# Side-chain changes in a nanobody designed against desulfoferrodoxin

The target is desulfoferrodoxin.

Target sequence: MKLLKCPICGNVVEMVEDHGVPLMCCGKKMEEIKAGAVDAATEKHVPVLKVDGDCLTAVVGDVMHPMTPEHLISNIWIEFADSSIKKVTLTSDDEPVAKFNIAGKSGKATVYEYCNLHGLWKTEIEL

Starting nanobody, numbered sequentially along the chain: QVQLQESGGGLVQAGGSLRLSCAGSGRTDSLKAVAWFRQAPGKEREFVSSIVFSDNDKVYRDSVKGRFTIARDNAANAVYLQMNSLKPEDTAVYYCAASEKYYYRLYWGQGTQVTVSS

Co-folded model of the target and the binder:
């Protein structure tokens, strides 16, 4: 999964298909968001994963992250070994939690979360 | 916290000039860039110009290159947009926005009206 951000207006995009040409926004090259690149509290941002049967629950994080209009986890994704992706979009009225159906999925999965202030974070799991 | 206030808008004849100001208050030392956007009635908001503070990198929309100049005044905690050779198509509400160094936070001003009459 690849996310890009405009350094000027803050637009965030998901790159669905990448042909190696830079994306431009506000006259500037959009910059890739790297997981864990922002220096912030790991215990509040690294997703904590629990598998129960065909359900994977992701909670952000070991210390539950705040959910306010100004500071929230806005999206949680899971990327499977087959490259398929599921996404849950959250608002400040939600808990920082996502549930995914993992029936029929195996191998390495990566769960990502995006904090609107502290960027992208991830946790890997073997299914 | 950062608050932004635009000023300098108004009514001007085609060919005239205006200077917009984006004045910042609060923790303005945390900012890395300022940009100007504009929105005409019934149109989408569009990028006009930006300045990155660390290297003084300036960007202009093609339609304003050579007519508009962006500059920062550190002493006044302000960014200016000098608009020369104004055209009716420059008529819009102009907004400034500021981005932070350490957080993915964007601050917006309230906007200032620019009207260019033929």
């Amino acid at each position: 999964m690849k996310l890009l951000k405009c350094p000027i207006c803050g637009n965030v995009v998901e790159m669905v298909e990448d042909h190696g040409v830079p994306l431009m926004c506000c006259g500037k090259k959009m910059e890739e968001i790297k997981a864990g690149a922002v220096d912030a509290a790991t215990e509040k941002h690294v997703p904590v994963l629990k598998v129960d049967g065909d359900c994977l629950t992701a909670v952000v994080g070991d210390v539950m992250h705040p959910m306010t209009p100004e500071h929230l986890i806005s999206n949680i994704w899971i990327e499977f070994a087959d490259s398929s992706i599921k996404k849950v979009t959250l608002t400040s009225d939600d808990e920082p939690v996502a549930k995914f159906n993992i029936a029929g999925k195996s191998g390495k999965a990566t769960v990502y979360e995006y904090c609107n202030l502290h960027g992208l974070w991830k946790t890997e799991i073997e299914l | 916290q950062v608050q932004l206030q635009e000023s300098g808008g108004g009514l001007v004849q085609a060919g005239g000039s205006l200077r917009l100001s984006c004045a910042g208050s609060g923790r303005t030392d945390s900012l890395k860039a300022v940009a100007w956007f504009r929105q005409a009635p019934g149109k989408e908001r569009e990028f006009v110009s930006s300045i990155v503070f660390s290297d003084n990198d300036k960007v202009y929309r093609d339609s304003v290159k050579g007519r508009f100049t962006i500059a920062r005044d550190n002493a006044a905690n302000a960014v200016y947009l000098q608009m020369n050779s104004l055209k009716p198509e420059d008529t819009a509400v102009y907004y400034c926005a500021a981005s932070e160094k350490y957080y993915y936070r964007l601050y917006w001003g309230q906007g200032t009206q620019v009207t260019v009459s033929s």

All structures and binding effects here are model predictions, so experiments might show something different.

## Binder positions 106 and 32, in CDR3 and CDR1

The first change was L106M in CDR3. The starting design had no reliably placed complex, so L106 had no contacts to assign. With L106M, predicted binding went up, and this variant became the template, the design on which further changes were made. M106 rested against target C9 and G10. Glycine leaves the backbone exposed, and flexible, unbranched methionine may have fitted that surface better than leucine.

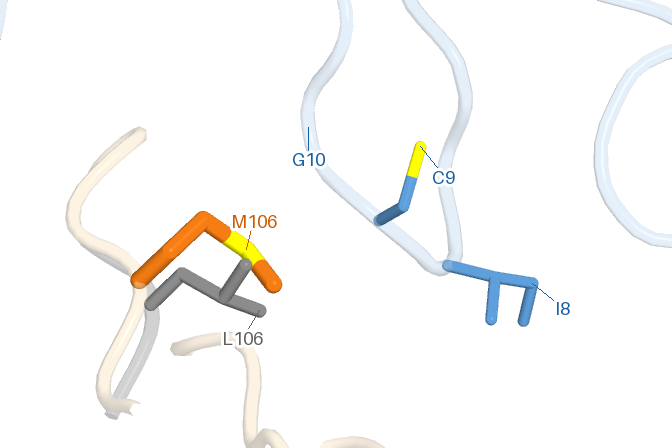
L106M beside target I8, C9 and G10, with the old side chain in gray, the new one in orange and target residues in blue. The close-ups each come from a single predicted structure, whose polar contacts are dashed; the description keeps to bonds found in a majority of the models.

Next came D29S/K32R/E100D/M106A. In the binder, D29 (CDR1) and E100 (CDR3) had no consistent target contact, K32 (CDR1) grazed target P7, and M106 lay on target C9 and G10. The computed result was a large loss of binding relative to the template, which was kept. The variant could not be placed with confidence. Trimming methionine to a methyl group was a plausible cause, although the combination did not isolate it.

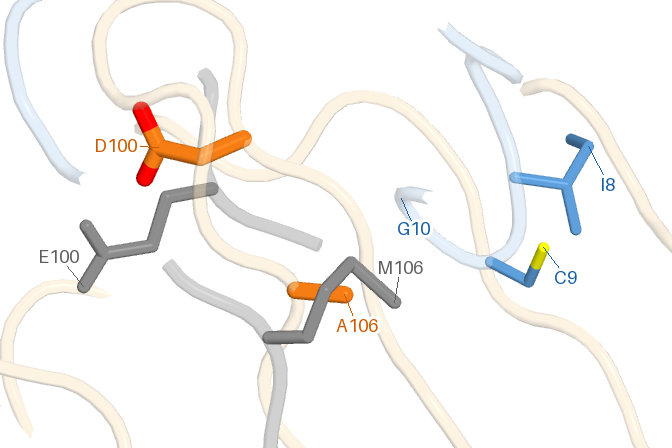
M106A and E100D, shown with target I8, C9 and G10.

K32R was then tried alone, replacing the lysine that brushed target P7. Put simply, it made the binder stick more tightly in the prediction, and it was carried forward. R32 formed a salt bridge with target E31, probably helped by arginine's longer reach and broad charged group. This suggested that the previous loss involved the other changes.

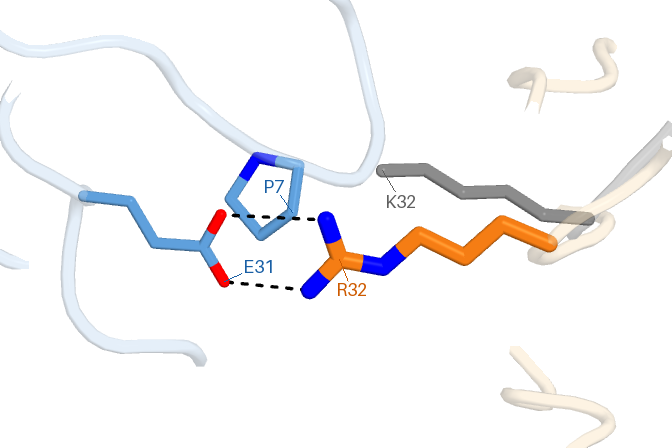
K32R with target P7 and E31.

R32F exchanged that partner of target E31 for an aromatic ring. The sequence containing it was predicted to bind more loosely, so R32 stayed. F32 only skimmed target P7, which in this template apparently did not make up for the salt bridge.

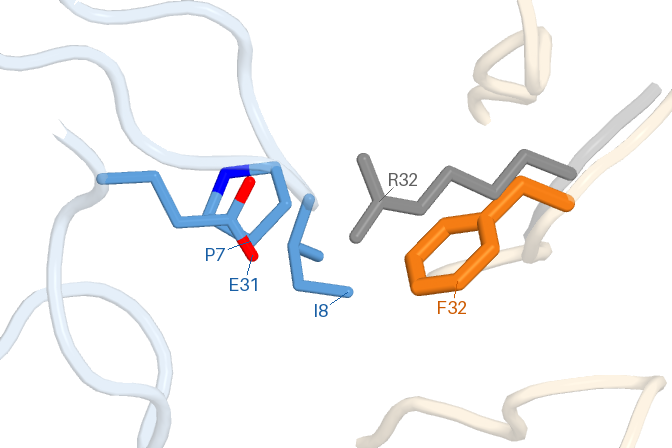
R32F with target P7, I8 and E31.

## CDR2 near target K28, and CDR1 position 29

V59L lengthened a CDR2 side chain that lightly touched target C26, G27 and K28. Swapping it in left a much weaker predicted binder, and it was dropped. L59 actually made fuller contact with target G27 and K28, so the contacts alone did not explain the loss. The extra bulk may have disturbed how the binder sat against this loop.

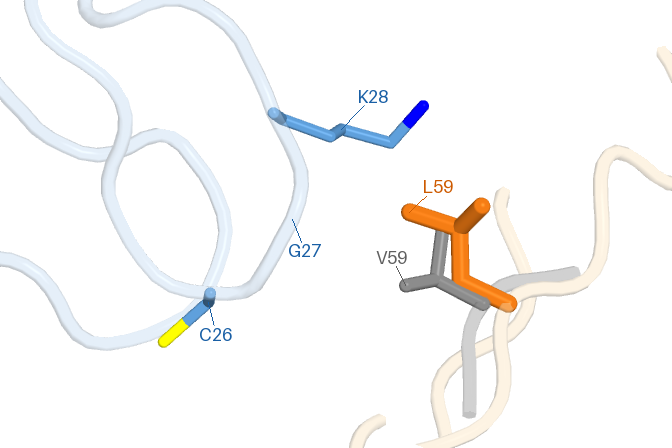
V59L with target C26, G27 and K28.

D29E altered a CDR1 residue with no lasting target contact. Predicted binding stayed about where it was, and the template kept D29. E29 found no partner either, as might be expected when a noncontacting residue keeps its charge and grows by one carbon.

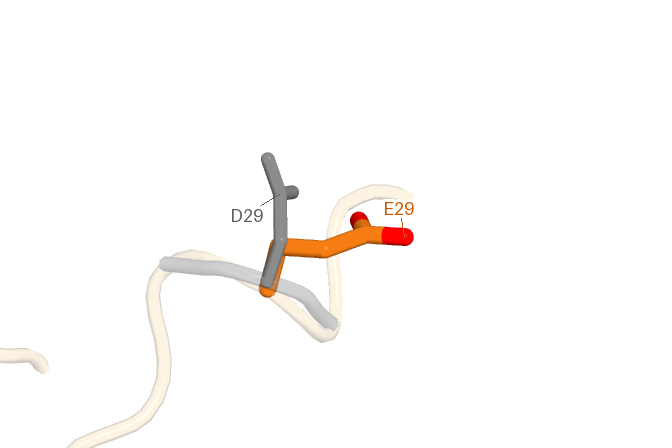
D29E, with no target residue near enough to draw.

V52M replaced a CDR2 valine in glancing contact with target I8 and K28. The result was a gain in computed binding, and M52 joined the template. The methionine touched the same residues just as lightly, leaving the gain without a clear structural explanation.

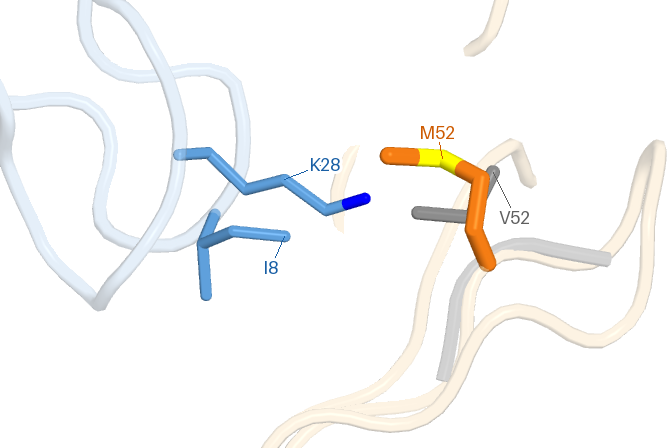
V52M with target I8 and K28.

## Across the three CDRs

S30D/R32F/M52T/Y102P changed all three loops together. Beforehand, binder S30 had no regular contact, R32 paired with target E31, M52 brushed target I8 and K28, and Y102 grazed target V38. This combination made the binder stick more tightly in the model, and all four changes were carried forward.

F32 now packed against target P7 and T52 hydrogen-bonded to target K28, while D30 and P102 made no stable contacts. Unchanged CDR3 residues also switched partners. Binder Y103 left target V38 and gained a backbone hydrogen bond to target K5. Binder Y104 left target I33 and V38 to lie on P7 and hydrogen-bond to E31.

One reading is that proline, which restricts the backbone, reshaped CDR3 so that Y104 took over target E31 from the arginine. That could explain why R32F was acceptable here after costing predicted binding alone, but no single change can be credited.

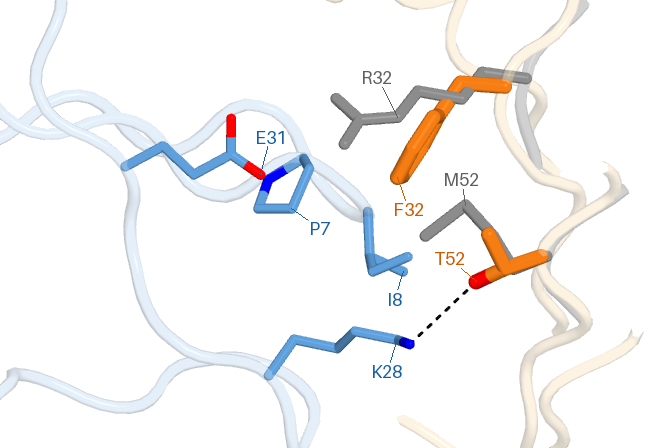
R32F and M52T with target P7, I8, K28 and E31.

## CDR3 along target K5 and P7

Y104L removed a tyrosine that packed against target K5, P7 and E31, with a backbone hydrogen bond to K5 and another hydrogen bond to E31. The swap left a weaker predicted binder and was not kept. L104 preserved the backbone bond and the packing on K5 and P7, but lost E31. Binder K101 picked up a salt bridge to that glutamate, which seemingly could not replace the tyrosine's ring and hydroxyl.

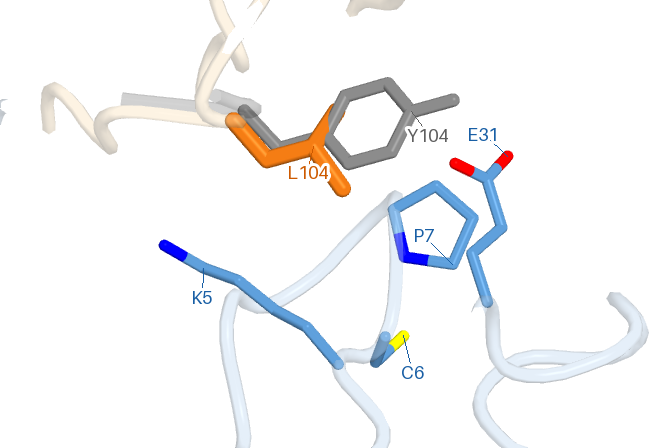
Y104L with target K5, C6, P7 and E31.

Y104T put a small polar residue in place of the same tyrosine, at target K5, P7 and E31. Predicted binding went down sharply, and Y104 stayed. No dependable binding pose emerged. Threonine has a hydroxyl, but it was probably too short to reach E31 or to provide even the packing that leucine had retained.

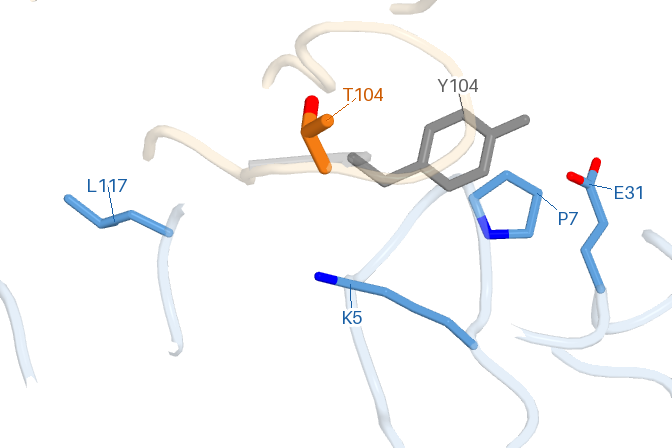
Y104T laid onto the template's pose, with target K5, P7, E31 and L117.

The next variant was F32I/Y103I/Y104W/M106F. In the template, F32 sat on target P7, Y103 bonded through its backbone to target K5 and leaned on H118, Y104 spanned target K5, P7 and E31, and M106 covered target I8, C9 and G10. The modelled outcome was a large loss of binding, so the template stood.

I32 scarcely reached target P7, I103 lay against target L117 and H118, W104 packed against target K5 and P7, and F106 added target K5 to the methionine's contacts. The backbone bonds to K5 disappeared, as did the bond from position 104 to E31. Binder K101 again paired with target E31, and framework F47 came off target I8. Losing the hydrogen bonds that aligned CDR3 may have outweighed the new packing, though the individual effects could not be separated.

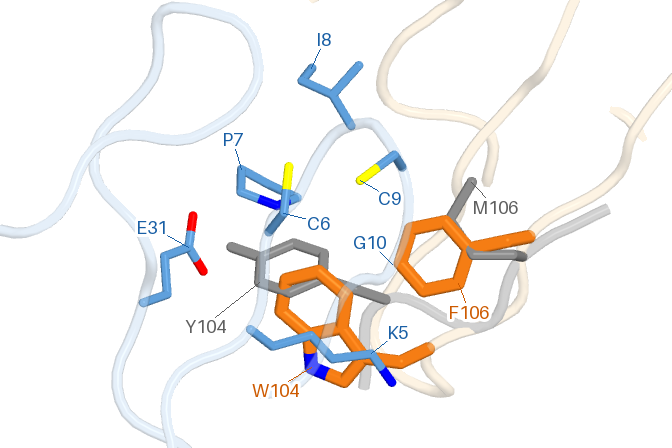
Y104W and M106F with target K5, C6, P7, I8, C9, G10 and E31.

## The target loops around P7 and G27

F32Y added a hydroxyl to the CDR1 ring resting on target P7. In short, the binder was predicted to stick about as before, and F32 was retained. Y32 still packed against P7, and binder Y103 gained contact with target L117. The shared ring seemed to be what mattered.

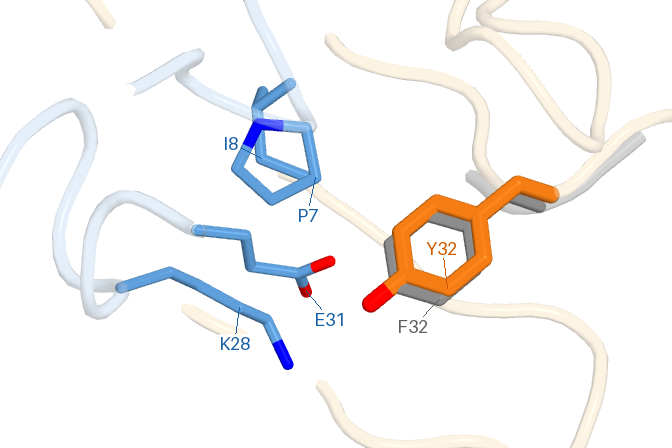
F32Y with target P7, I8, K28 and E31.

V59R returned to the CDR2 valine at the edge of target C26, G27 and K28. This sequence bound far more loosely in the prediction and was set aside. R59 packed against target G27 and hydrogen-bonded to its backbone, so added contact again accompanied a loss. Limited room for a longer side chain would fit both leucine and arginine, and a positive charge near target K28 may have added a penalty.

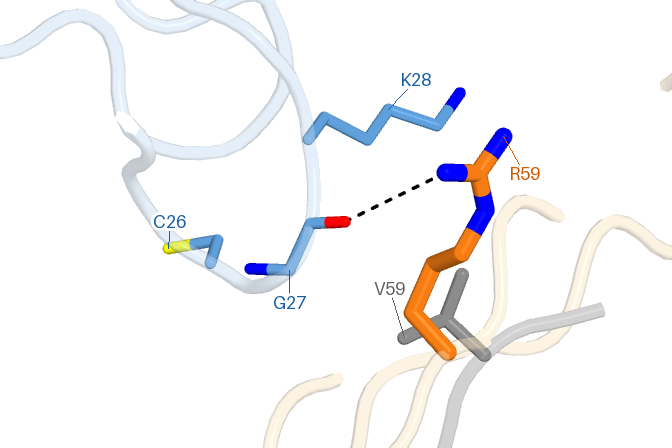
V59R with target C26, G27 and K28.

F32L replaced the ring on target P7 with a smaller aliphatic group. It left the nanobody a weaker binder by computation, and the template was unchanged. L32 made only marginal contact with P7, much as I32 had. Aromatic faces stack well on proline rings, which probably explained the preference for phenylalanine or tyrosine in this template.

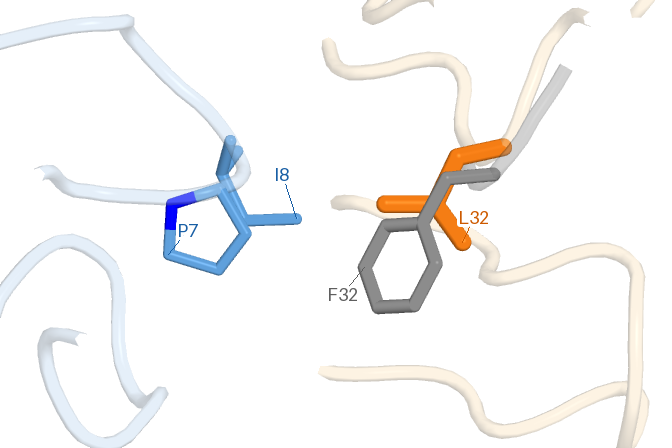
F32L with target P7 and I8.

S99Y changed a CDR3 serine that hydrogen-bonded to the backbone of target P7. Predicted binding fell steeply, and S99 stayed. The model no longer settled on a trustworthy complex. A serine bonded to the target's backbone sits close to it, so there was probably no space for a tyrosine ring.

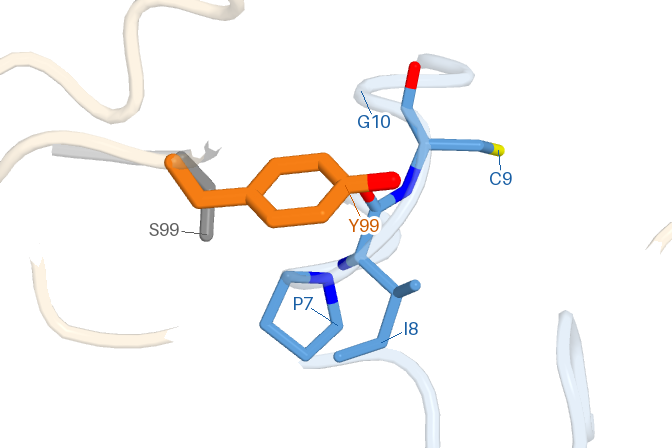
S99Y laid onto the template's pose, with target P7, I8, C9 and G10.

## The whole interface

The best design overall carried S30D/K32F/V52T/Y102P/L106M relative to the start. Its predicted binding was far better than the starting nanobody's, and its interface was modelled with confidence.

Final sequence: QVQLQESGGGLVQAGGSLRLSCAGSGRTDDLFAVAWFRQAPGKEREFVSSITFSDNDKVYRDSVKGRFTIARDNAANAVYLQMNSLKPEDTAVYYCAASEKPYYRMYWGQGTQVTVSS

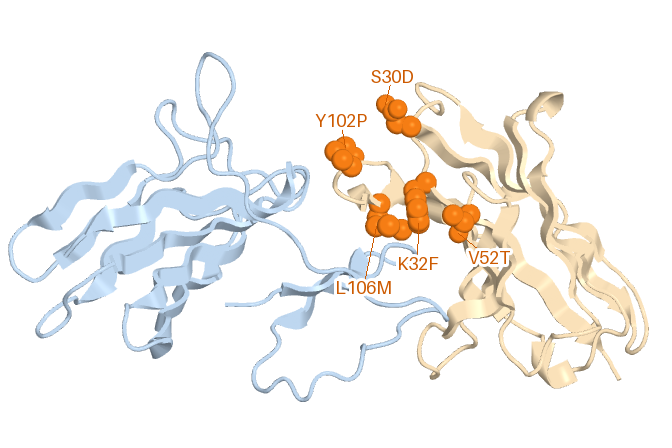
The final complex, with the target in pale blue, the binder in pale orange and side chains that differ from the start as orange spheres.

The predictions favor a binder that surrounds target P7 to G10 with mostly hydrophobic side chains and adds polar contacts to target K5, K28 and E31. In CDR3, that means methionine at 106 over target I8, C9 and G10, a small hydrogen-bonding serine at 99, and tyrosine at 104 to reach both P7 and E31. Binder Y103 and Y104 also hold target K5 through backbone bonds. Position 32 favors phenylalanine or tyrosine against P7 in the final setting, although arginine was preferred before Y104 engaged E31.

In CDR2, T52 and D57 meet target K28 with a hydrogen bond and a salt bridge, respectively. Further packing comes from positions that were never varied: binder F37 on target C9 and C26, F47 on target I8 and C26, S50 on target I8, and R105 on target L117.

The predictions disfavor longer side chains at binder position 59, a bulky ring at 99, leucine or threonine at 104, and leucine in place of the ring at 32. Position 59 is the clearest warning that more contact need not mean better predicted binding.